Side-chain replacements in a nanobody modelled against diphthamide biosynthesis protein 3

The starting design was a 120-residue nanobody (VHH), modelled with its CDR2 and CDR3 loops resting on an acidic surface of diphthamide biosynthesis protein 3 from Apocrita. The target sequence may represent one domain of that protein. All structures and effects on binding described here were computed, and none was measured.

Target sequence: MSVYHDEVEIEDFEYDEDEEVYYYPCPCGDQFQISKEELAAGVEEATCPSCSLVIKVIYDKEAFAAKQEELVRDEEKQILIQKV

Starting design: QVQLQESGGGLVQPGGSLRLSCAASGSILSNYNRGWYRQDPGKGRELVALITKKGRAVYAGSVKGRFTISRDNAKNTVYLEMSSLKPEDTAVYYCNAQYWYGRHRLENFWGQGTQVTVSS

Predicted structure:
Amino acid sequence: MSVYHDEVEIEDFEYDEDEEVYYYPCPCGDQFQISKEELAAGVEEATCPSCSLVIKVIYDKEAFAAKQEELVRDEEKQILIQKV
Amino acid sequence: QVQLQESGGGLVQPGGSLRLSCAASGSILSNYNRGWYRQDPGKGRELVALITKKGRAVYAGSVKGRFTISRDNAKNTVYLEMSSLKPEDTAVYYCNAQYWYGRHRLENFWGQGTQVTVSS
């Protein structure tokens, strides 16, 4: 049973491109986190490594999954272009 | 060098209101999360409110609905409007600026603190 501390739009998270993880400040002083892979799988819960608080991530699951597929195709196209 | 200066603390009766201000100098902090922590004697500092560089506010559960944080990037200043104050809000309030890169907190600046006392 999940009791959410807050509900936060995915657009308000900070994205780390290297780790592919989204971050949002936690009241405990650390950060909530949720990975791009978790979001693509439909996970709605960002958790904090330092406390038990959980927030609900507000996002369009289908649009997010479609966007990730589009980005993968664009990256493959860019790699193919570089080989030319 | 970055310096943070709090103002607006003081003595107030329960149910009263105060407005804290935190001006920054030495650097523009528009890309920082800015906020307020508070500390009772013998305890660690706890988050009260934080406003992200994108303008979203994060509150401790104990102050949600009573406190409002805001920022004015042109003045390099953040504000904490406190209402419906309770004796348990008595603490030294510290303004704070944080810069994160992913999971790493690269910079963490503190002011000198301002006393807020709520006495019945």
């Amino acid at each position: 049973m999940s009791v959410y501390h807050d509900e936060v739009e995915i657009e308000d998270f900070e994205y780390d491109e290297d780790e592919e993880v989204y971050y949002y400040p936690c009241p405990c002083g650390d950060q909530f986190q949720i990975s791009k892979e978790e979001l693509a799988a439909g996970v709605e819960e960002a958790t904090c490594p330092s406390c038990s608080l959980v927030i609900k991530v507000i996002y369009d699951k289908e649009a997010f999954a479609a966007k990730q597929e589009e980005l993968v195709r664009d990256e493959e196209k860019q790699i193919l272009i570089q080989k030319v | 060098q970055v310096q943070l200066q709090e103002s607006g603390g003081g003595l107030v009766q329960p149910g009263g209101s105060l407005r804290l201000s935190c001006a920054a100098s030495g650097s523009i902090l528009s890309n920082y999360n800015r906020g307020w922590y508070r500390q009772d004697p013998g305890k660690g500092r706890e988050l009260v409110a934080l406003i992200t560089k994108k303008g979203r506010a994060v509150y401790a559960g104990s102050v949600k609905g009573r406190f409002t944080i805001s920022r004015d990037n042109a003045k390099n200043t953040v504000y904490l409007e406190m209402s419906s104050l309770k004796p348990e809000d008595t603490a030294v309030y510290y303004c704070n600026a944080q810069y994160w890169y992913g999971r790493h907190r690269l910079e963490n600046f503190w002011g000198q603190g301002t006393q807020v006392t709520v006495s019945s």

Residues are numbered sequentially along each chain, without an antibody numbering scheme. In the binder's CDR2, Leu50 and Thr52 lay against target Pro25, and Val58 against Tyr24 and Pro27, the latter also touched by framework Leu47. Binder Lys53 and Lys54 formed salt bridges with target Glu14, Arg56 with Asp12, and framework Lys64 with Asp6. In CDR3, Trp100 and Gly102 met target Gln31, Tyr101 reached Asp18, and Arg103 rested on Tyr23. Each mutant was made from the running best, initially this design, and compared with it.

Mutant 1. The T52F variant was predicted to bind the target far less tightly than the running best. Thr52, in CDR2, had sat against target Pro25, and with phenylalanine there the binder could not be placed reliably. The ring was probably too bulky for a space that suited threonine.

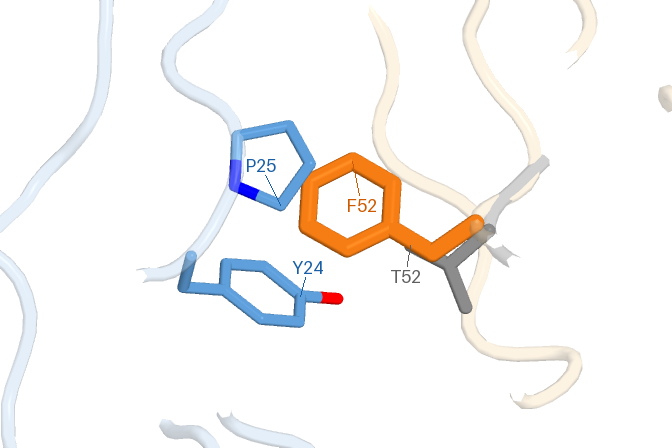
T52F laid onto the earlier design's pose near target Tyr24 and Pro25, with the old side chain in gray, the new one in orange and target residues in blue. Here and below, any dashes link polar atoms that lie close in one sampled model; the text follows the consensus of the predictions, so the two can differ.

Mutant 2. Y101H probably bound much less strongly, according to the prediction. The CDR3 tyrosine had hydrogen-bonded to target Asp18, whereas the mutant had no dependable binding arrangement. Histidine is shorter and mostly uncharged at neutral pH, so it may have lacked both the reach and the charge to hold that carboxylate.

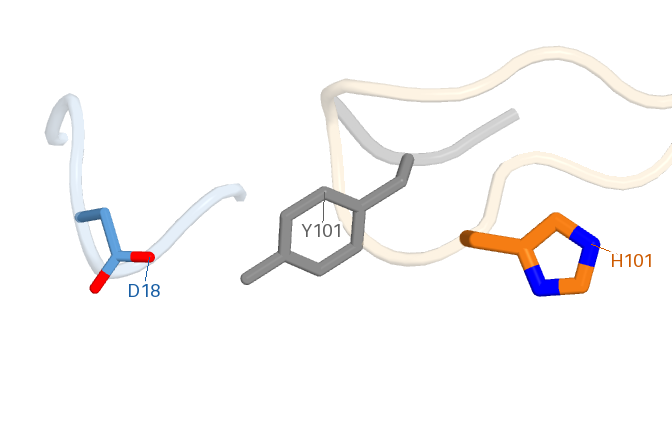
Y101H superimposed on the earlier design's pose, with target Asp18.

Mutant 3. Set against the running best, L50G was a far weaker binder in the model. Leu50 of CDR2 had covered target Pro25, and without its side chain no convincing complex emerged. Glycine presumably left the nonpolar proline ring uncovered and may also have loosened the binder's strand.

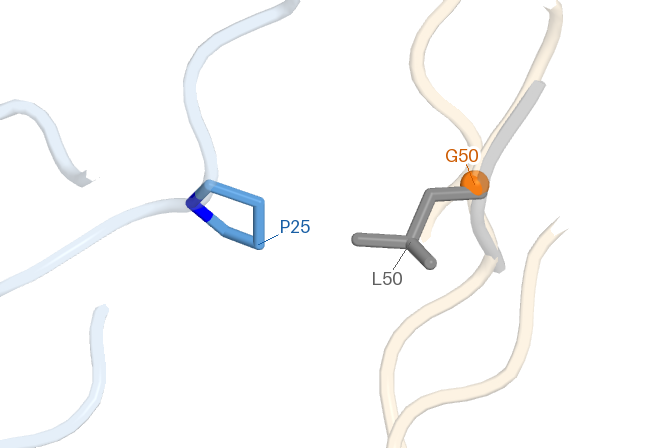
L50G laid onto the earlier design's pose, beside target Pro25.

Mutant 4. The G102S replacement was computed to hurt binding severely. Gly102, in CDR3, had made a backbone hydrogen bond to target Gln31, and the serine mutant's placement was uncertain. Since serine retains the backbone groups for that bond, the loop may have needed glycine's small size or its unusual range of backbone angles.

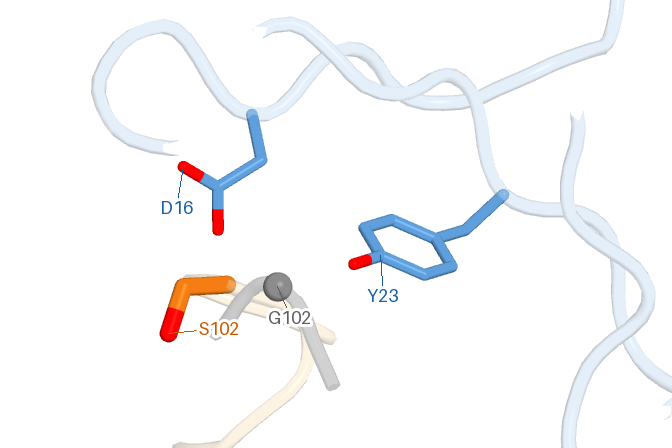
G102S with target Asp16 and Tyr23.

Mutant 5. The G102F variant was expected to bind much less tightly than the running best. The glycine's backbone bond to target Gln31 again gave way to an unreliable pose. A large ring might have offered nonpolar contact, but the result agreed with a position that tolerated little beyond a hydrogen atom.

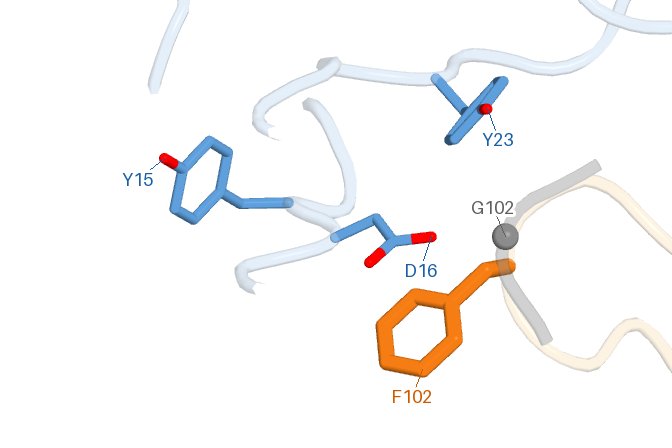
G102F with target Tyr15, Asp16 and Tyr23.

Mutant 6. Q98E was predicted to bind more strongly, and it became the running best. Neither glutamine nor glutamate at this CDR3 position touched the target consistently, so the contacts did not explain the gain. An indirect effect on the loop's shape was possible.

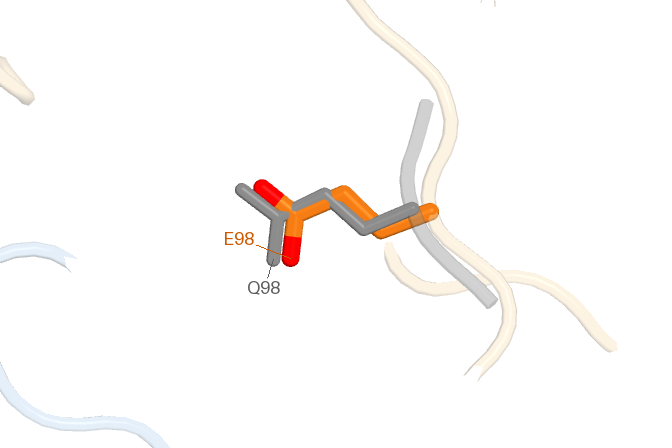
Q98E, with no target residue close enough to be drawn.

Mutant 7. Y101K, set against the running best, was a stronger binder in the model and was carried forward together with Q98E. Where tyrosine had hydrogen-bonded to target Asp18, lysine formed salt bridges with both Asp16 and Asp18. Elsewhere, binder Lys54 lost its salt bridge to target Glu14. A long, flexible, positively charged side chain apparently suited the neighbouring aspartates well enough to outweigh that loss, offering what histidine had not.

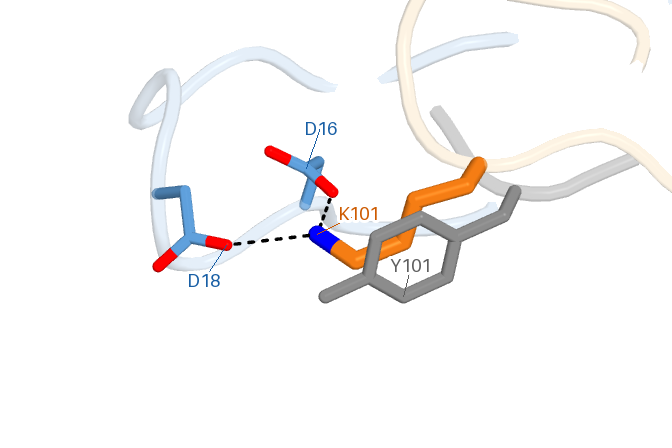
Y101K with target Asp16 and Asp18.

Mutant 8. Introducing G102I was computed to harm binding greatly. In place of the glycine's backbone bond to target Gln31, there was no trustworthy docking arrangement. Isoleucine branches close to the backbone, and it probably both crowded the site and restricted the loop.

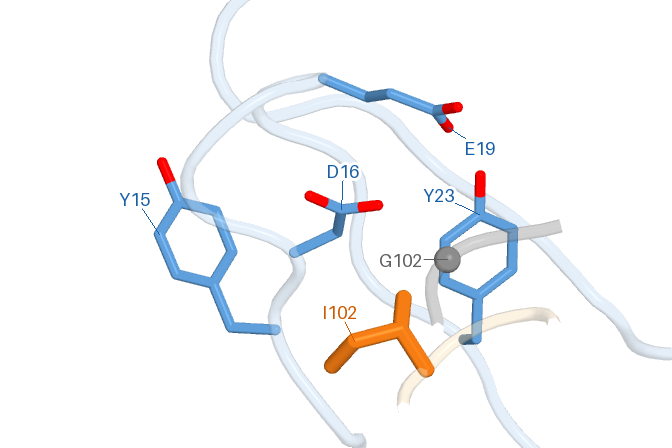
G102I with target Tyr15, Asp16, Glu19 and Tyr23.

Mutant 9. The R105D variant was predicted to bind far less tightly than the running best, in which Arg105 of CDR3 hydrogen-bonded to the backbone of target Gly29. With aspartate, the binder's position became uncertain. The replacement removed a hydrogen-bond donor and also reversed the charge near an acidic target, and this mutant alone could not separate those effects.

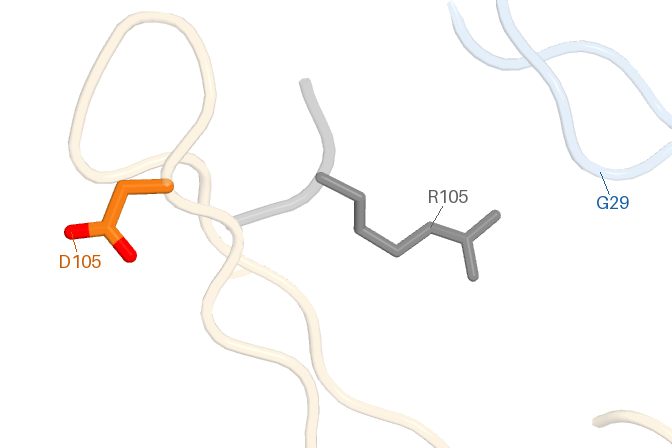
R105D superimposed on the earlier design's pose, with target Gly29.

Mutant 10. R105L probably bound about as strongly as the running best, by the model's estimate, and was not retained. Leucine gave up the bond to target Gly29 and made no lasting contact of its own. That bond and the positive charge therefore seemed dispensable, which suggested that aspartate had been penalized for its own properties, most plausibly its negative charge.

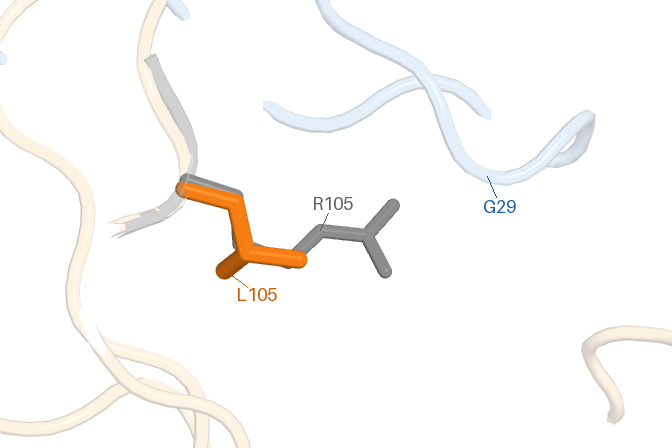
R105L with target Gly29.

Mutant 11. Compared with the running best, G102N was a much weaker predicted binder. Asparagine kept the backbone bond to target Gln31 and added one to Asp16. It also lay against Asp16, Glu19 and Tyr23 and hydrogen-bonded to Glu19. However, binder Arg103 lost the salt bridge it made with Glu19 in the running best. The added contacts thus brought no net benefit, and as with serine, phenylalanine and isoleucine, a side chain here seemed to disturb the loop's fit.

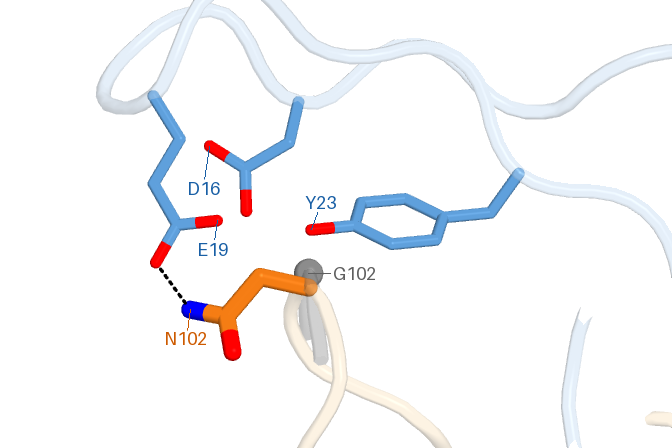
G102N with target Asp16, Glu19 and Tyr23.

Mutant 12. The V58Y replacement was expected to impair binding substantially. Val58, in CDR2, had fitted against target Tyr24 and Pro27. Tyrosine kept Pro27 and reached His5 but lost Tyr24. The larger ring probably could not occupy valine's niche, and its new contact appeared a poor substitute.

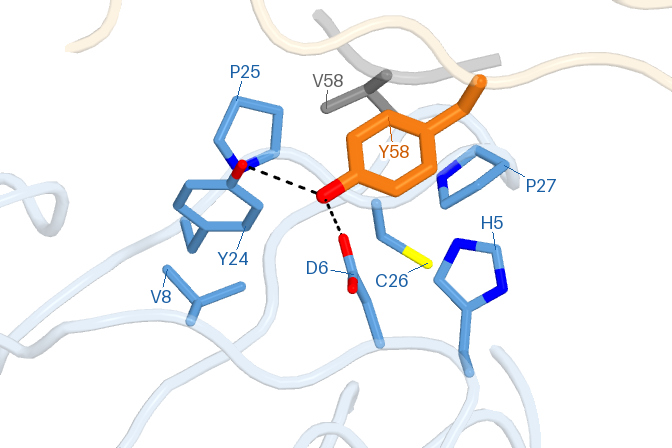
V58Y with target His5, Asp6, Val8, Tyr24, Pro25, Cys26 and Pro27.

Mutant 13. The H104L variant was modelled as binding about as tightly as the running best, which stayed in place. Neither histidine nor leucine at this CDR3 position engaged the target steadily, so the more hydrophobic side chain apparently had little to gain or disrupt.

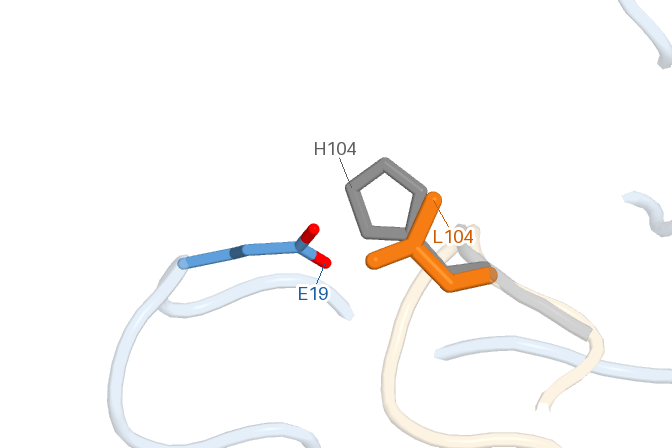
H104L with target Glu19.

Mutant 14. L50Q probably bound less strongly, on the computed evidence. Leucine had sat firmly on target Pro25, whereas glutamine only grazed it. The penalty was clear, though less severe than glycine's had been in the earlier background. Glutamine may have filled some of the space, while its polar amide matched the proline ring poorly.

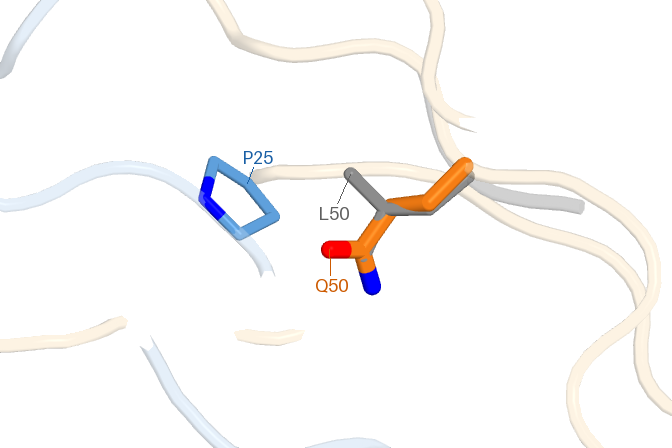
L50Q with target Pro25.

Mutant 15. Set against the running best, R56Y was a far weaker binder in the prediction. Arg56 of CDR2 had lain against target Asp12 and Tyr24 while forming a salt bridge with Asp12. Tyrosine still touched Asp12, but the bridge and the Tyr24 contact disappeared. Arginine's combination of charge and a long packing surface was probably what this site required.

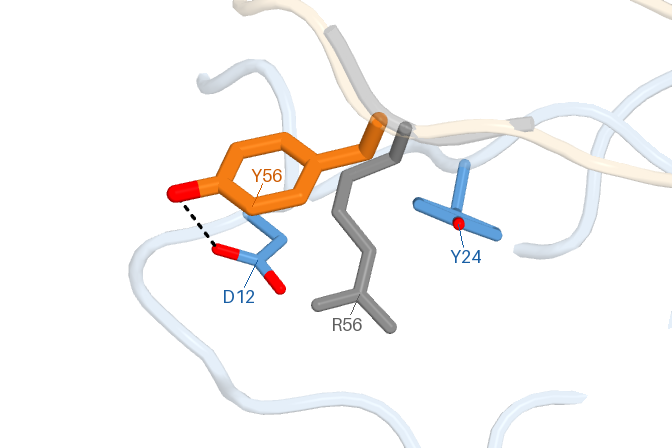
R56Y with target Asp12 and Tyr24.

Mutant 16. The R103P replacement was computed to weaken binding sharply. Arg103, in CDR3, had paired with target Glu19 and rested on Tyr23. Proline preserved only the Tyr23 contact, and the binder shifted on the target. Both the lost charge and proline's rigid backbone, directly beside Gly102, may have contributed.

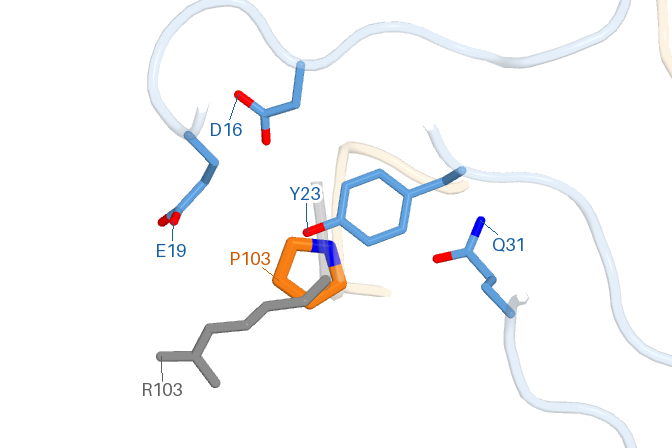
R103P with target Asp16, Glu19, Tyr23 and Gln31.

The best design overall was Q98E/Y101K. It was predicted to bind far better than the starting design, although its modelled interface was only moderately certain.

Final design: QVQLQESGGGLVQPGGSLRLSCAASGSILSNYNRGWYRQDPGKGRELVALITKKGRAVYAGSVKGRFTISRDNAKNTVYLEMSSLKPEDTAVYYCNAEYWKGRHRLENFWGQGTQVTVSS

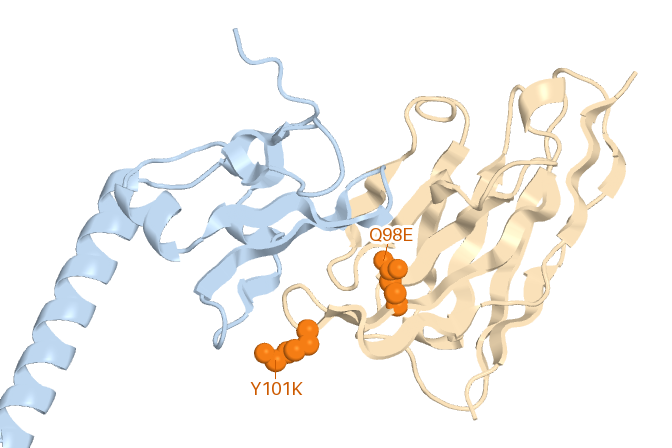
The whole final complex, with the target in pale blue, the binder in pale orange and the side chains that differ from the start as orange spheres.

Taken together, the predictions favored a binder that met the target's acidic residues with long, positively charged side chains: Lys101 at Asp16 and Asp18, Arg56 at Asp12, and Arg103 at Glu19, with the arginines also lying against target Tyr24 and Tyr23, respectively. They favored closely fitted contacts over target Tyr24, Pro25 and Pro27, supplied by nonpolar Leu50 and compact Thr52 and Val58. Binder position 102, whose backbone bonded to target Gln31, was best left as glycine, and Glu98 was preferred to glutamine for reasons the contacts did not reveal. Binder Leu47, Lys53, Lys54 and Trp100 also lined the final interface but were not tested, while positions 104 and 105 each tolerated leucine. The predictions argued against aromatic rings at binder positions 52, 56 and 58, glycine or a polar amide at 50, histidine at 101, proline at 103, aspartate at 105, and every side chain tried at 102.